# Side-chain recognition at a β-sheet site of the protease Prp

An exposed β-sheet poses a mixed chemical problem. Aromatic and aliphatic side chains lie beside polar and charged ones, and a partner must fit them all while compensating for the water it displaces. Here a 93-residue helical minibinder faces such a surface on the ribosomal processing cysteine protease Prp from Eubacteriales.

Target sequence: MTHITFFKNSEKEITGFYSAGHAGYAESGSDIICSAISVLTINTINSIEAFTDDKFDVSVNEDEGIVIFKMAMPVSPETSILLKSYELGVSSVAEDNPKYLSISVKEV

Starting binder sequence: GKVDSDLADLAALNEKYESGDLDEEDIYMVADLAVIAAAIYDESFFDELIARMRENGLSDDFINAVEKAKKVQGDDEEISKMHREVVEFFKSR

Computed backbone of the complex, before any changes:
């Protein structure tokens, strides 16, 4: 099961996220859902890098299935919409696949 | 405050732990809470959380997991390693 936690400031702006998935379901249902989550995550990070001058830190631990992504402040309007697009995408996946993905929020 | 939410989550998981009902999903929740706190909070958050955990009688095993998170806070590579350490510790119990 994958857990994605969005970090939001007091203004409800997304400032980062944490993603943790367990690699134990190599054979069943995880292949399509994990691929969808991975593509959404990678495309979002790459889009911020390609289309904005905003600074961020990303840490990936492939063995643990962990991604930690944090924006340096300030967050541009362009980055904000990319992060909102990411939240929308993974929220849709979670609604359709509650056994495979859960979404939560932490205030920072 | 921000501490209240994490304290409530940890207290519920600690109660399961002391009852012998902490399952594998619960173990990952403990590890995830520790990692998230280390990734986003500062030393004063940890000092308050640990104090509240002690006041509420949470196990030393849970307090120690949060102390590990405090030690690596702000270092995302070490935070990711800590996740595995917390999971393996609770699985061995």
């Amino acid at each position: 099961m994958t857990h994605i936690t969005f970090f939001k400031n007091s203004e409800k702006e997304i400032t980062g996220f944490y993603s943790a998935g367990h690699a134990g379901y190599a054979e069943s249902g995880s292949d399509i859902i994990c691929s969808a989550i991975s593509v959404l995550t990678i495309n979002t990070i790459n889009s911020i890098e390609a289309f904005t001058d905003d600074k961020f830190d990303v840490s990936v631990n492939e063995d643990e299935g962990i991604v930690i992504f944090k924006m340096a402040m300030p967050v541009s309007p362009e980055t904000s919409i990319l992060l909102k697009s990411y939240e929308l995408g993974v929220s849709s996946v979670a609604e359709d696949n509650p056994k495979y993905l859960s979404i939560s929020v932490k205030e920072v | 405050g921000k501490v209240d939410s994490d304290l409530a989550d940890l207290a519920a998981l600690n109660e399961k732990y002391e009852s012998g009902d902490l399952d594998e999903e619960d173990i990952y929740m403990v590890a995830d809470l520790a990692v998230i706190a280390a990734a986003i909070y500062d030393e004063s958050f940890f000092d308050e959380l640990i104090a509240r955990m002690r006041e509420n009688g949470l196990s030393d095993d849970f307090i120690n997991a949060v102390e590990k998170a405090k030690k690596v806070q702000g270092d995302d590579e070490e935070i990711s390693k800590m996740h595995r350490e917390v999971v393996e510790f609770f699985k061995s119990r």

All structures and outcomes described here are computed, and none has been confirmed by experiment.

At the start, binder helix 2 lies across target Thr5, Phe7 and Tyr18. Helix 5 meets the target between Ser59 and Lys70, and helix 1 reaches target Lys106. Each variant carries binder substitutions and is compared with its parent, the best design up to that point.

## Tyr28→Gln + His83→Ile

This variant is predicted to bind much more weakly. Binder Tyr28 rests against target His22, whereas glutamine turns to hydrogen-bond with target His3. Isoleucine at 83 keeps the contact with target Ile66 but cannot replace histidine's hydrogen bond to target Glu64. Either substitution could be responsible, and neither is kept.

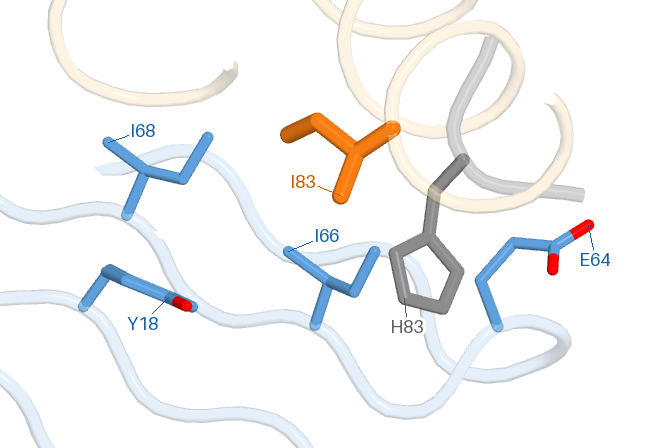
His83→Ile near target Tyr18, Glu64, Ile66 and Ile68, with the old side chain gray, the new one orange and target residues blue. Each close-up shows one of several predicted models, with close polar atoms joined by dashes; a bond that most other predictions lack is treated as absent in the text.

## Tyr41→Leu + Glu77→Leu

Computed binding goes down with these leucines. Binder Tyr41 hydrogen-bonds to the backbone of target Glu107, while leucine only grazes target Lys70. Binder Ile40 also shifts from target Phe7 toward Lys106. Because position 77 gives up only a marginal contact with target Ser59, the loss of tyrosine is the likelier cause.

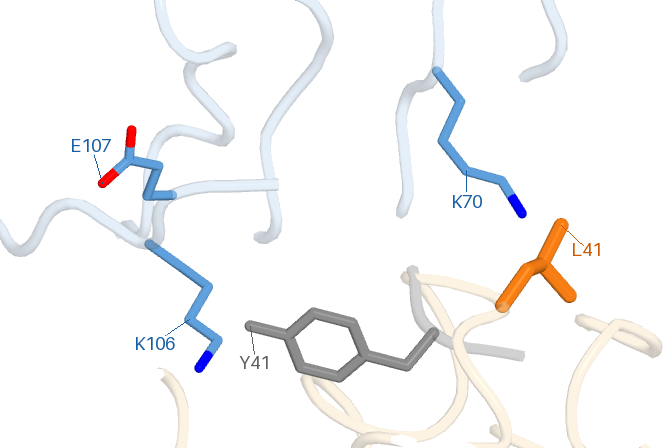
Tyr41→Leu with target Lys70, Lys106 and Glu107.

## Asp32→Phe + Asp76→Phe

Together these substitutions are predicted to destabilize the complex severely. In the parent, Asp32 hydrogen-bonds to target Tyr18 and Asp76 forms a salt bridge with target Lys70. Phenylalanine can do neither and needs more room, but the variant cannot be placed reliably on the target, so its contacts are unknown.

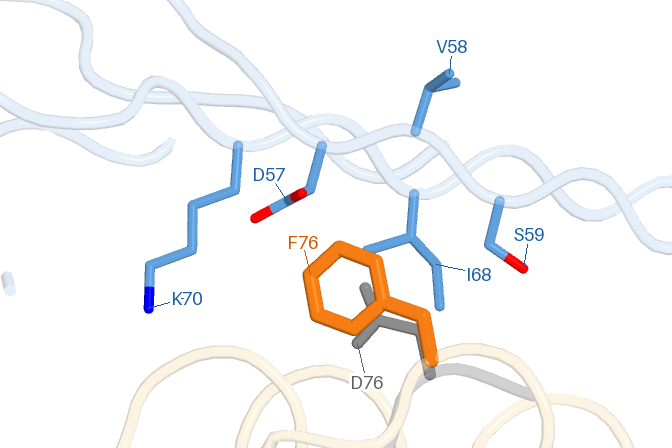
Asp76→Phe with target Ser59, Ile68 and Lys70.

## Val35→Phe

Phenylalanine at 35 leaves computed binding about level. The ring keeps valine's contact with target Tyr18 and extends to Ile66 and Ile68. Meanwhile, binder Ser80 leaves target Asn61, and binder His83 loses its hydrogen bond to target Glu64. The gains and losses may cancel, and valine stays.

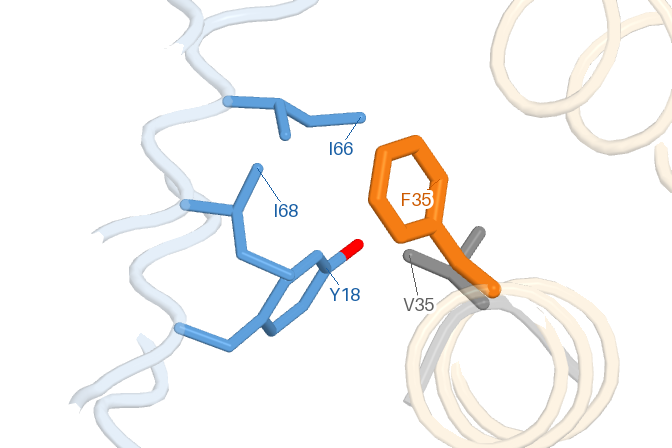
Val35→Phe beside target Tyr18, Ile66 and Ile68.

## Glu25→Asp

Shortening this acid has little predicted effect. Glutamate only brushes target Met1, and aspartate finds no lasting partner, so there appears to be little to lose.

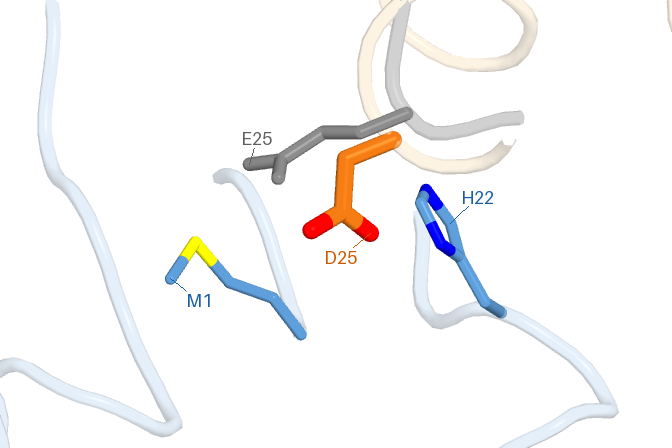
Glu25→Asp near target Met1 and His22.

## Arg84→Lys

The lysine variant is predicted to bind about as well as its parent. It still lies against target Glu64 but lacks arginine's salt bridge. Exposed ion pairs often contribute little because water solvates the separated charges well, which may be the case here.

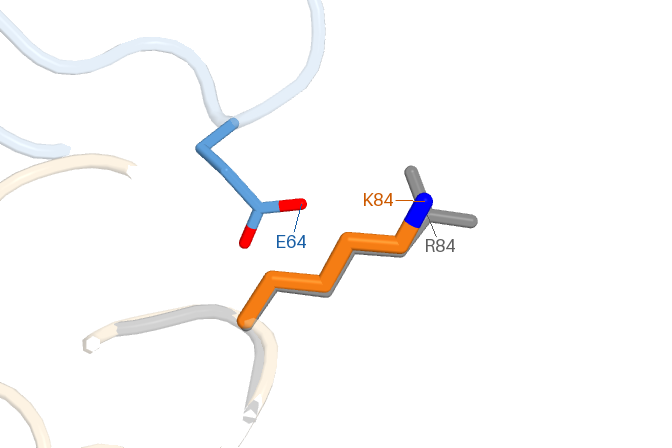
Arg84→Lys opposite target Glu64.

## Asp6→Glu + Tyr28→Gln

This pair is expected neither to help nor to hurt. Binder Glu6 preserves the salt bridge to target Lys106, and Gln28 now stays against target His22 and hydrogen-bonds to it.

Tolerance of glutamine here points to His83→Ile, or the combination, as the source of the earlier large loss. Yet binder His83 loses its hydrogen bond to target Glu64 here too, so that bond alone is an unlikely explanation.

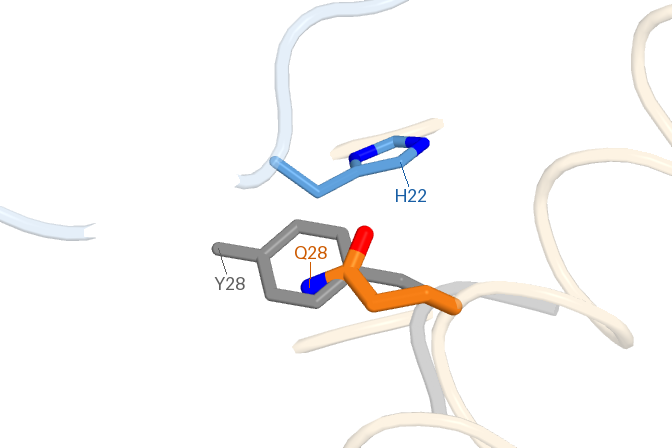
Tyr28→Gln beside target His22.

## Lys2→Arg + Ser80→Phe

This variant is predicted to bind more tightly and becomes the parent. Binder Ser80 touches only target Asn61, whereas phenylalanine spreads over target Ser59, Val60, Asn61, Ile66 and Ile68. Arginine at 2 settles against target Val108, which lysine scarcely reaches. Binder His83 and Arg84 both loosen their hold on target Glu64.

Covering the target's two isoleucines with a broad nonpolar ring plausibly supplies the gain, although neither substitution is tested alone.

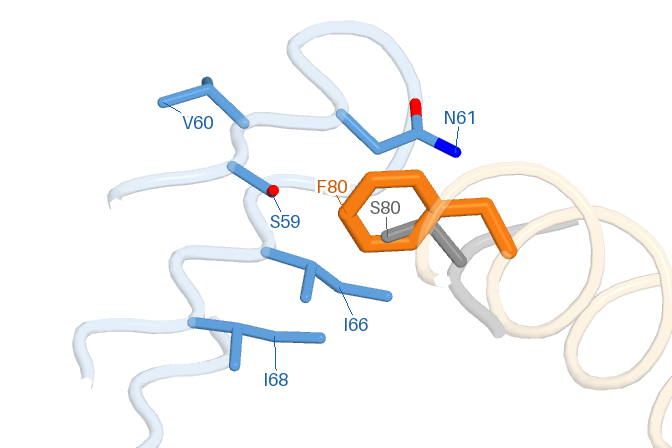
Ser80→Phe with target Ser59, Val60, Asn61, Ile66 and Ile68.

## Ser5→Asn + Tyr28→Arg

These substitutions are expected to hurt. Position 5 loses a faint contact with target Lys106. Arginine at 28 only skims target Gly21 and His22, and binder Asp32 loses a hydrogen bond to that histidine. A long, flexible cation may suit this loop less well than tyrosine does.

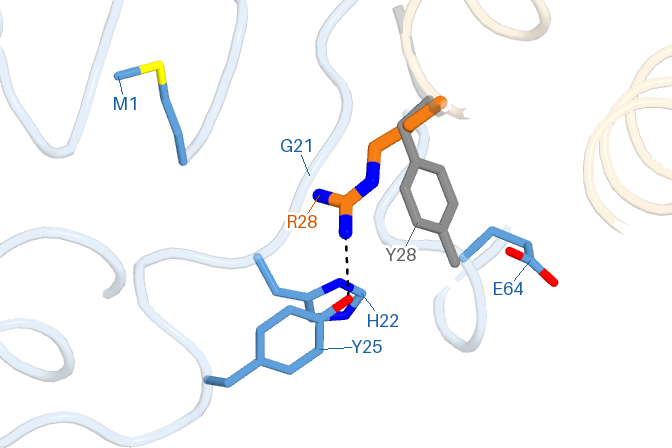
Tyr28→Arg near target Gly21, His22 and Tyr25.

## Ile36→Tyr + Ile40→Arg

Replacing both isoleucines is predicted to destabilize the complex. Binder Tyr36 retains contact with target Thr5, Phe7 and Tyr18 and adds a hydrogen bond to the threonine. Binder Arg40 bonds to the backbone of target Glu107 but leaves Phe7, and the salt bridge from binder Asp6 to target Lys106 disappears. The new hydrogen bonds may not repay the cost of bringing polar groups into a largely nonpolar patch.

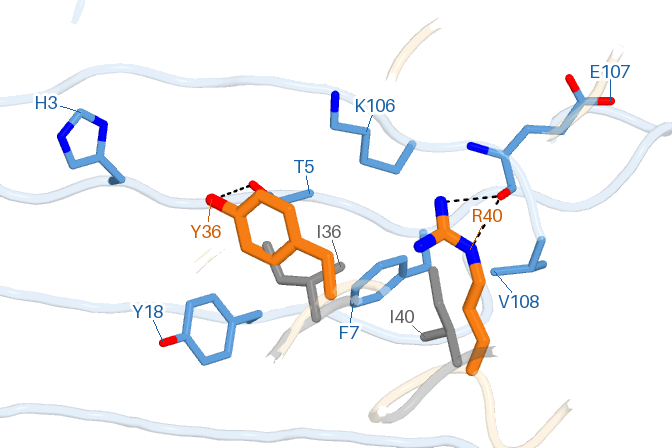
Ile36→Tyr + Ile40→Arg with target Thr5, Phe7, Tyr18, Glu107 and Val108.

## Asp76→Gln

Computed binding holds steady with glutamine. Both side chains touch target Ser59 and hydrogen-bond to it. In this parent, Asp76 no longer forms its original salt bridge with target Lys70, which may explain why a neutral amide serves equally well.

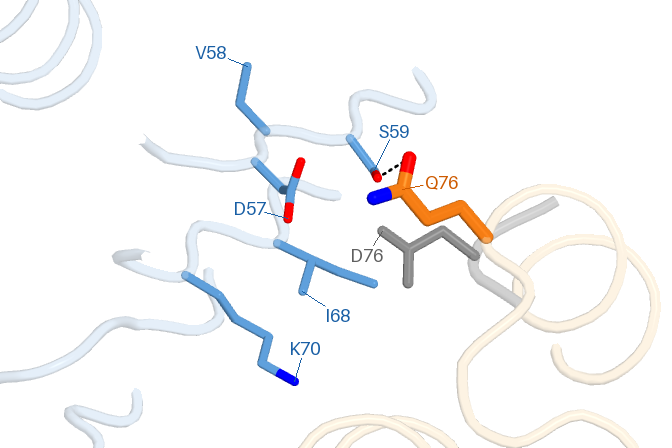
Asp76→Gln near target Ser59, Ile68 and Lys70.

## Arg84→Lys in the Phe80 parent

Lysine again makes no appreciable difference to predicted binding. Neither residue holds a persistent target contact in this background. Binder Ile36 slips away from target Phe7, without evident cost.

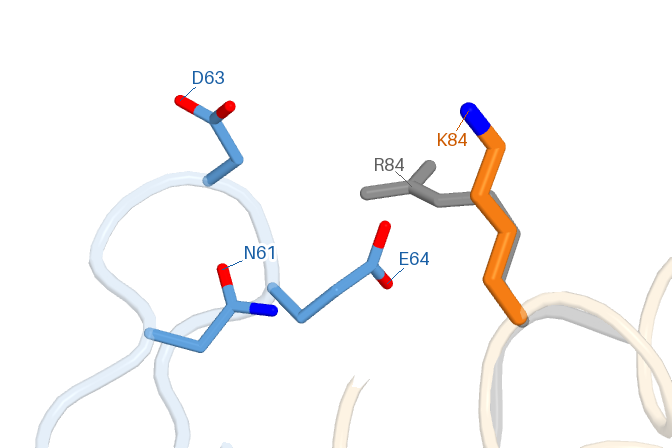
Arg84→Lys near target Asn61, Asp63 and Glu64.

## Glu25→Ala + Ile36→Ala

Computed binding goes down sharply. Position 25 is at the edge of contact both before and after. At 36, alanine touches target Tyr18 and Lys106 but abandons Thr5 and Phe7, and binder Asp9 loses its salt bridge to that lysine. An underfilled space over the sheet is the most plausible cause, though the pair does not isolate it.

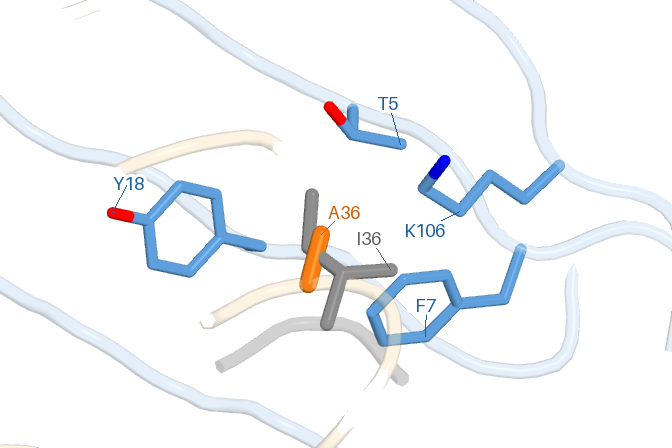
Ile36→Ala with target Thr5, Phe7, Tyr18 and Lys106.

## Glu25→Asp + His83→Arg

The predicted stability of the complex is essentially unchanged. Arginine keeps histidine's contact with target Ile66 and adds a salt bridge to target Glu64 and a hydrogen bond to target Tyr18. Binder Asp25 gains a hydrogen bond to target His22 as binder Asp32 loses one. Desolvation and this exchange of partners may offset the new interactions.

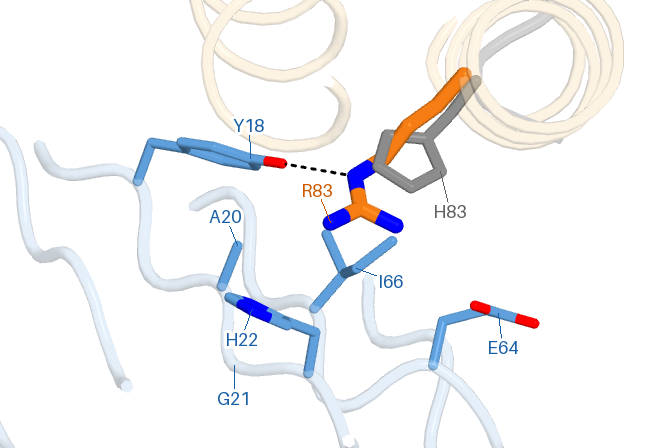
His83→Arg among target Tyr18, His22, Glu64 and Ile66.

## Asp76→Met

Methionine is predicted to serve about as well as aspartate. It stays against target Ser59, trading the hydrogen bond for nonpolar contact with target Ile68. This tolerance casts suspicion on Asp32→Phe in the earlier double phenylalanine variant, although that had a different parent and a rigid ring at 76 could also be harmful.

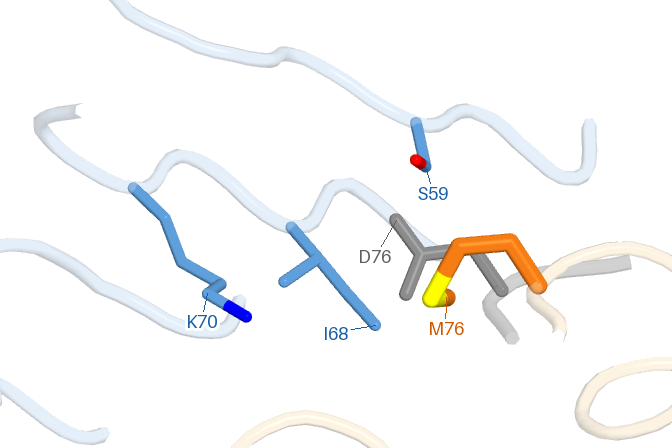
Asp76→Met beside target Ser59, Ile68 and Lys70.

## Ile36→Val

Computed binding hardly moves with valine. The shorter side chain gives up target Phe7 but still covers Thr5 and Tyr18, while binder Met29 gains contact with target His3. A β-branched aliphatic residue spanning the threonine and tyrosine appears sufficient. The parent keeps isoleucine.

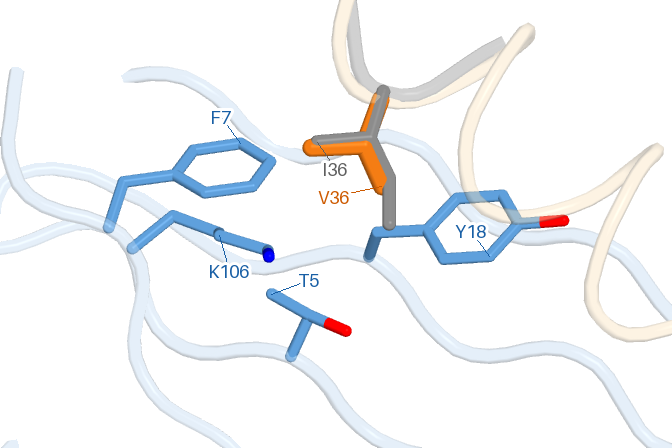
Ile36→Val with target Thr5, Phe7 and Tyr18.

## Asp6→Met

This substitution is predicted to stabilize the complex and is carried forward. Aspartate's salt bridge to target Lys106 gives way to a glancing contact. Elsewhere, binder Glu25 meets target Tyr25 and binder Met29 meets target His3. The local contacts do not explain the gain, which may come from a small change in how the binder sits.

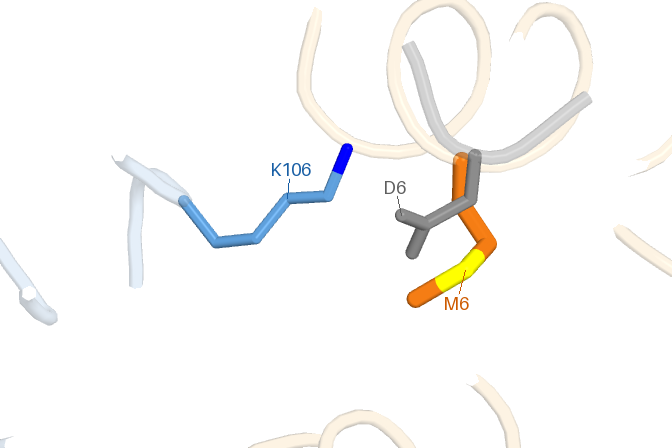
Asp6→Met near target Lys106.

## Arg2→Leu + Asp76→Asn

This variant is expected to bind much like its new parent. Leucine remains against target Glu107 but leaves Val108, and asparagine preserves the hydrogen bond to target Ser59. Neither binder charge seems essential, which is consistent with Phe80 supplying most of the earlier joint gain.

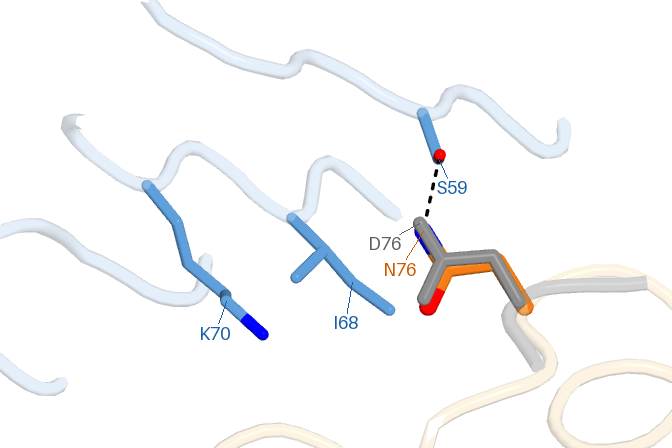
Asp76→Asn with target Ser59, Ile68 and Lys70.

## Met6→Phe + Leu33→Gly

With this pair, the binder is predicted to bind more weakly. Phenylalanine makes fuller contact with target Lys106 than methionine does, while glycine loses leucine's slight contact there. Binder Met29 also leaves target His3. Glycine favors helices poorly and may unsettle helix 2, but a cost from phenylalanine cannot be excluded.

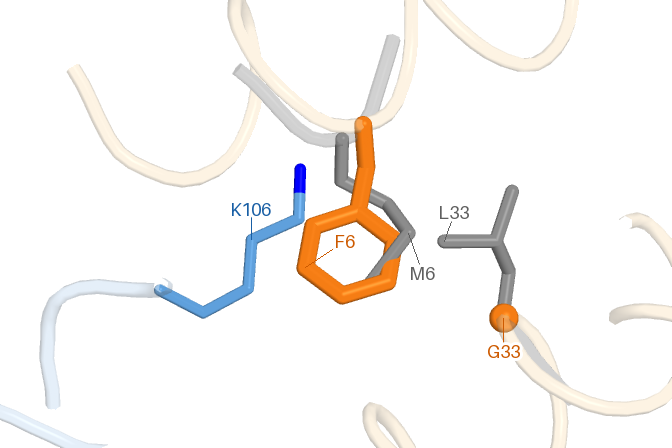
Met6→Phe + Leu33→Gly near target Lys106.

## What the site asks of a binder

The best design carries Lys2→Arg + Asp6→Met + Ser80→Phe. It is predicted to bind much more tightly than the start, and its interface is modelled with confidence.

Final binder sequence: GRVDSMLADLAALNEKYESGDLDEEDIYMVADLAVIAAAIYDESFFDELIARMRENGLSDDFINAVEKAKKVQGDDEEIFKMHREVVEFFKSR

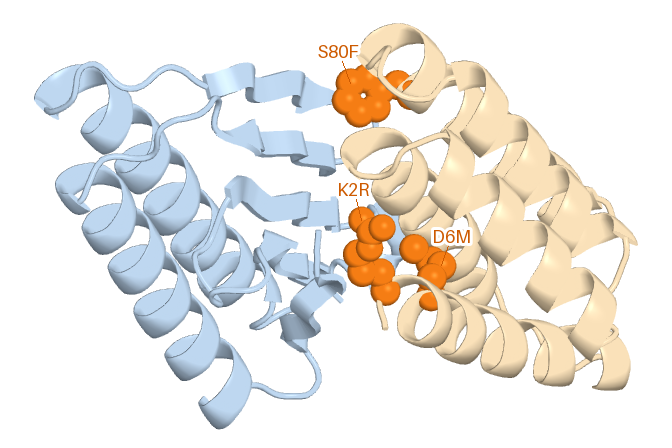
The final complex, with the target pale blue, the binder pale orange and side chains that differ from the start as orange spheres.

The predictions favor nonpolar coverage of two patches on the sheet. An aromatic ring at binder position 80 covers target Ile66 and Ile68. Isoleucine or valine at 36 spans target Thr5 and Tyr18, with binder Ile40 alongside on target Phe7 and Val108.

Around these patches, the predictions favor retaining binder Asp32 for its hydrogen bond to target Tyr18, and binder Tyr41 for its bond to the target backbone. They also favor tyrosine, or possibly glutamine, at 28, and histidine or arginine at 83. These preferences rest on paired substitutions and are correspondingly tentative. Methionine is favored over aspartate at 6, for reasons that remain unclear.

Binder positions 2, 25, 76 and 84 accept some variation, and additional hydrogen bonds or salt bridges do not reliably raise computed binding. The less successful pairs argue against alanine or tyrosine at 36, arginine at 28 or 40, phenylalanine at 32, leucine at 41, isoleucine at 83, and glycine within helix 2.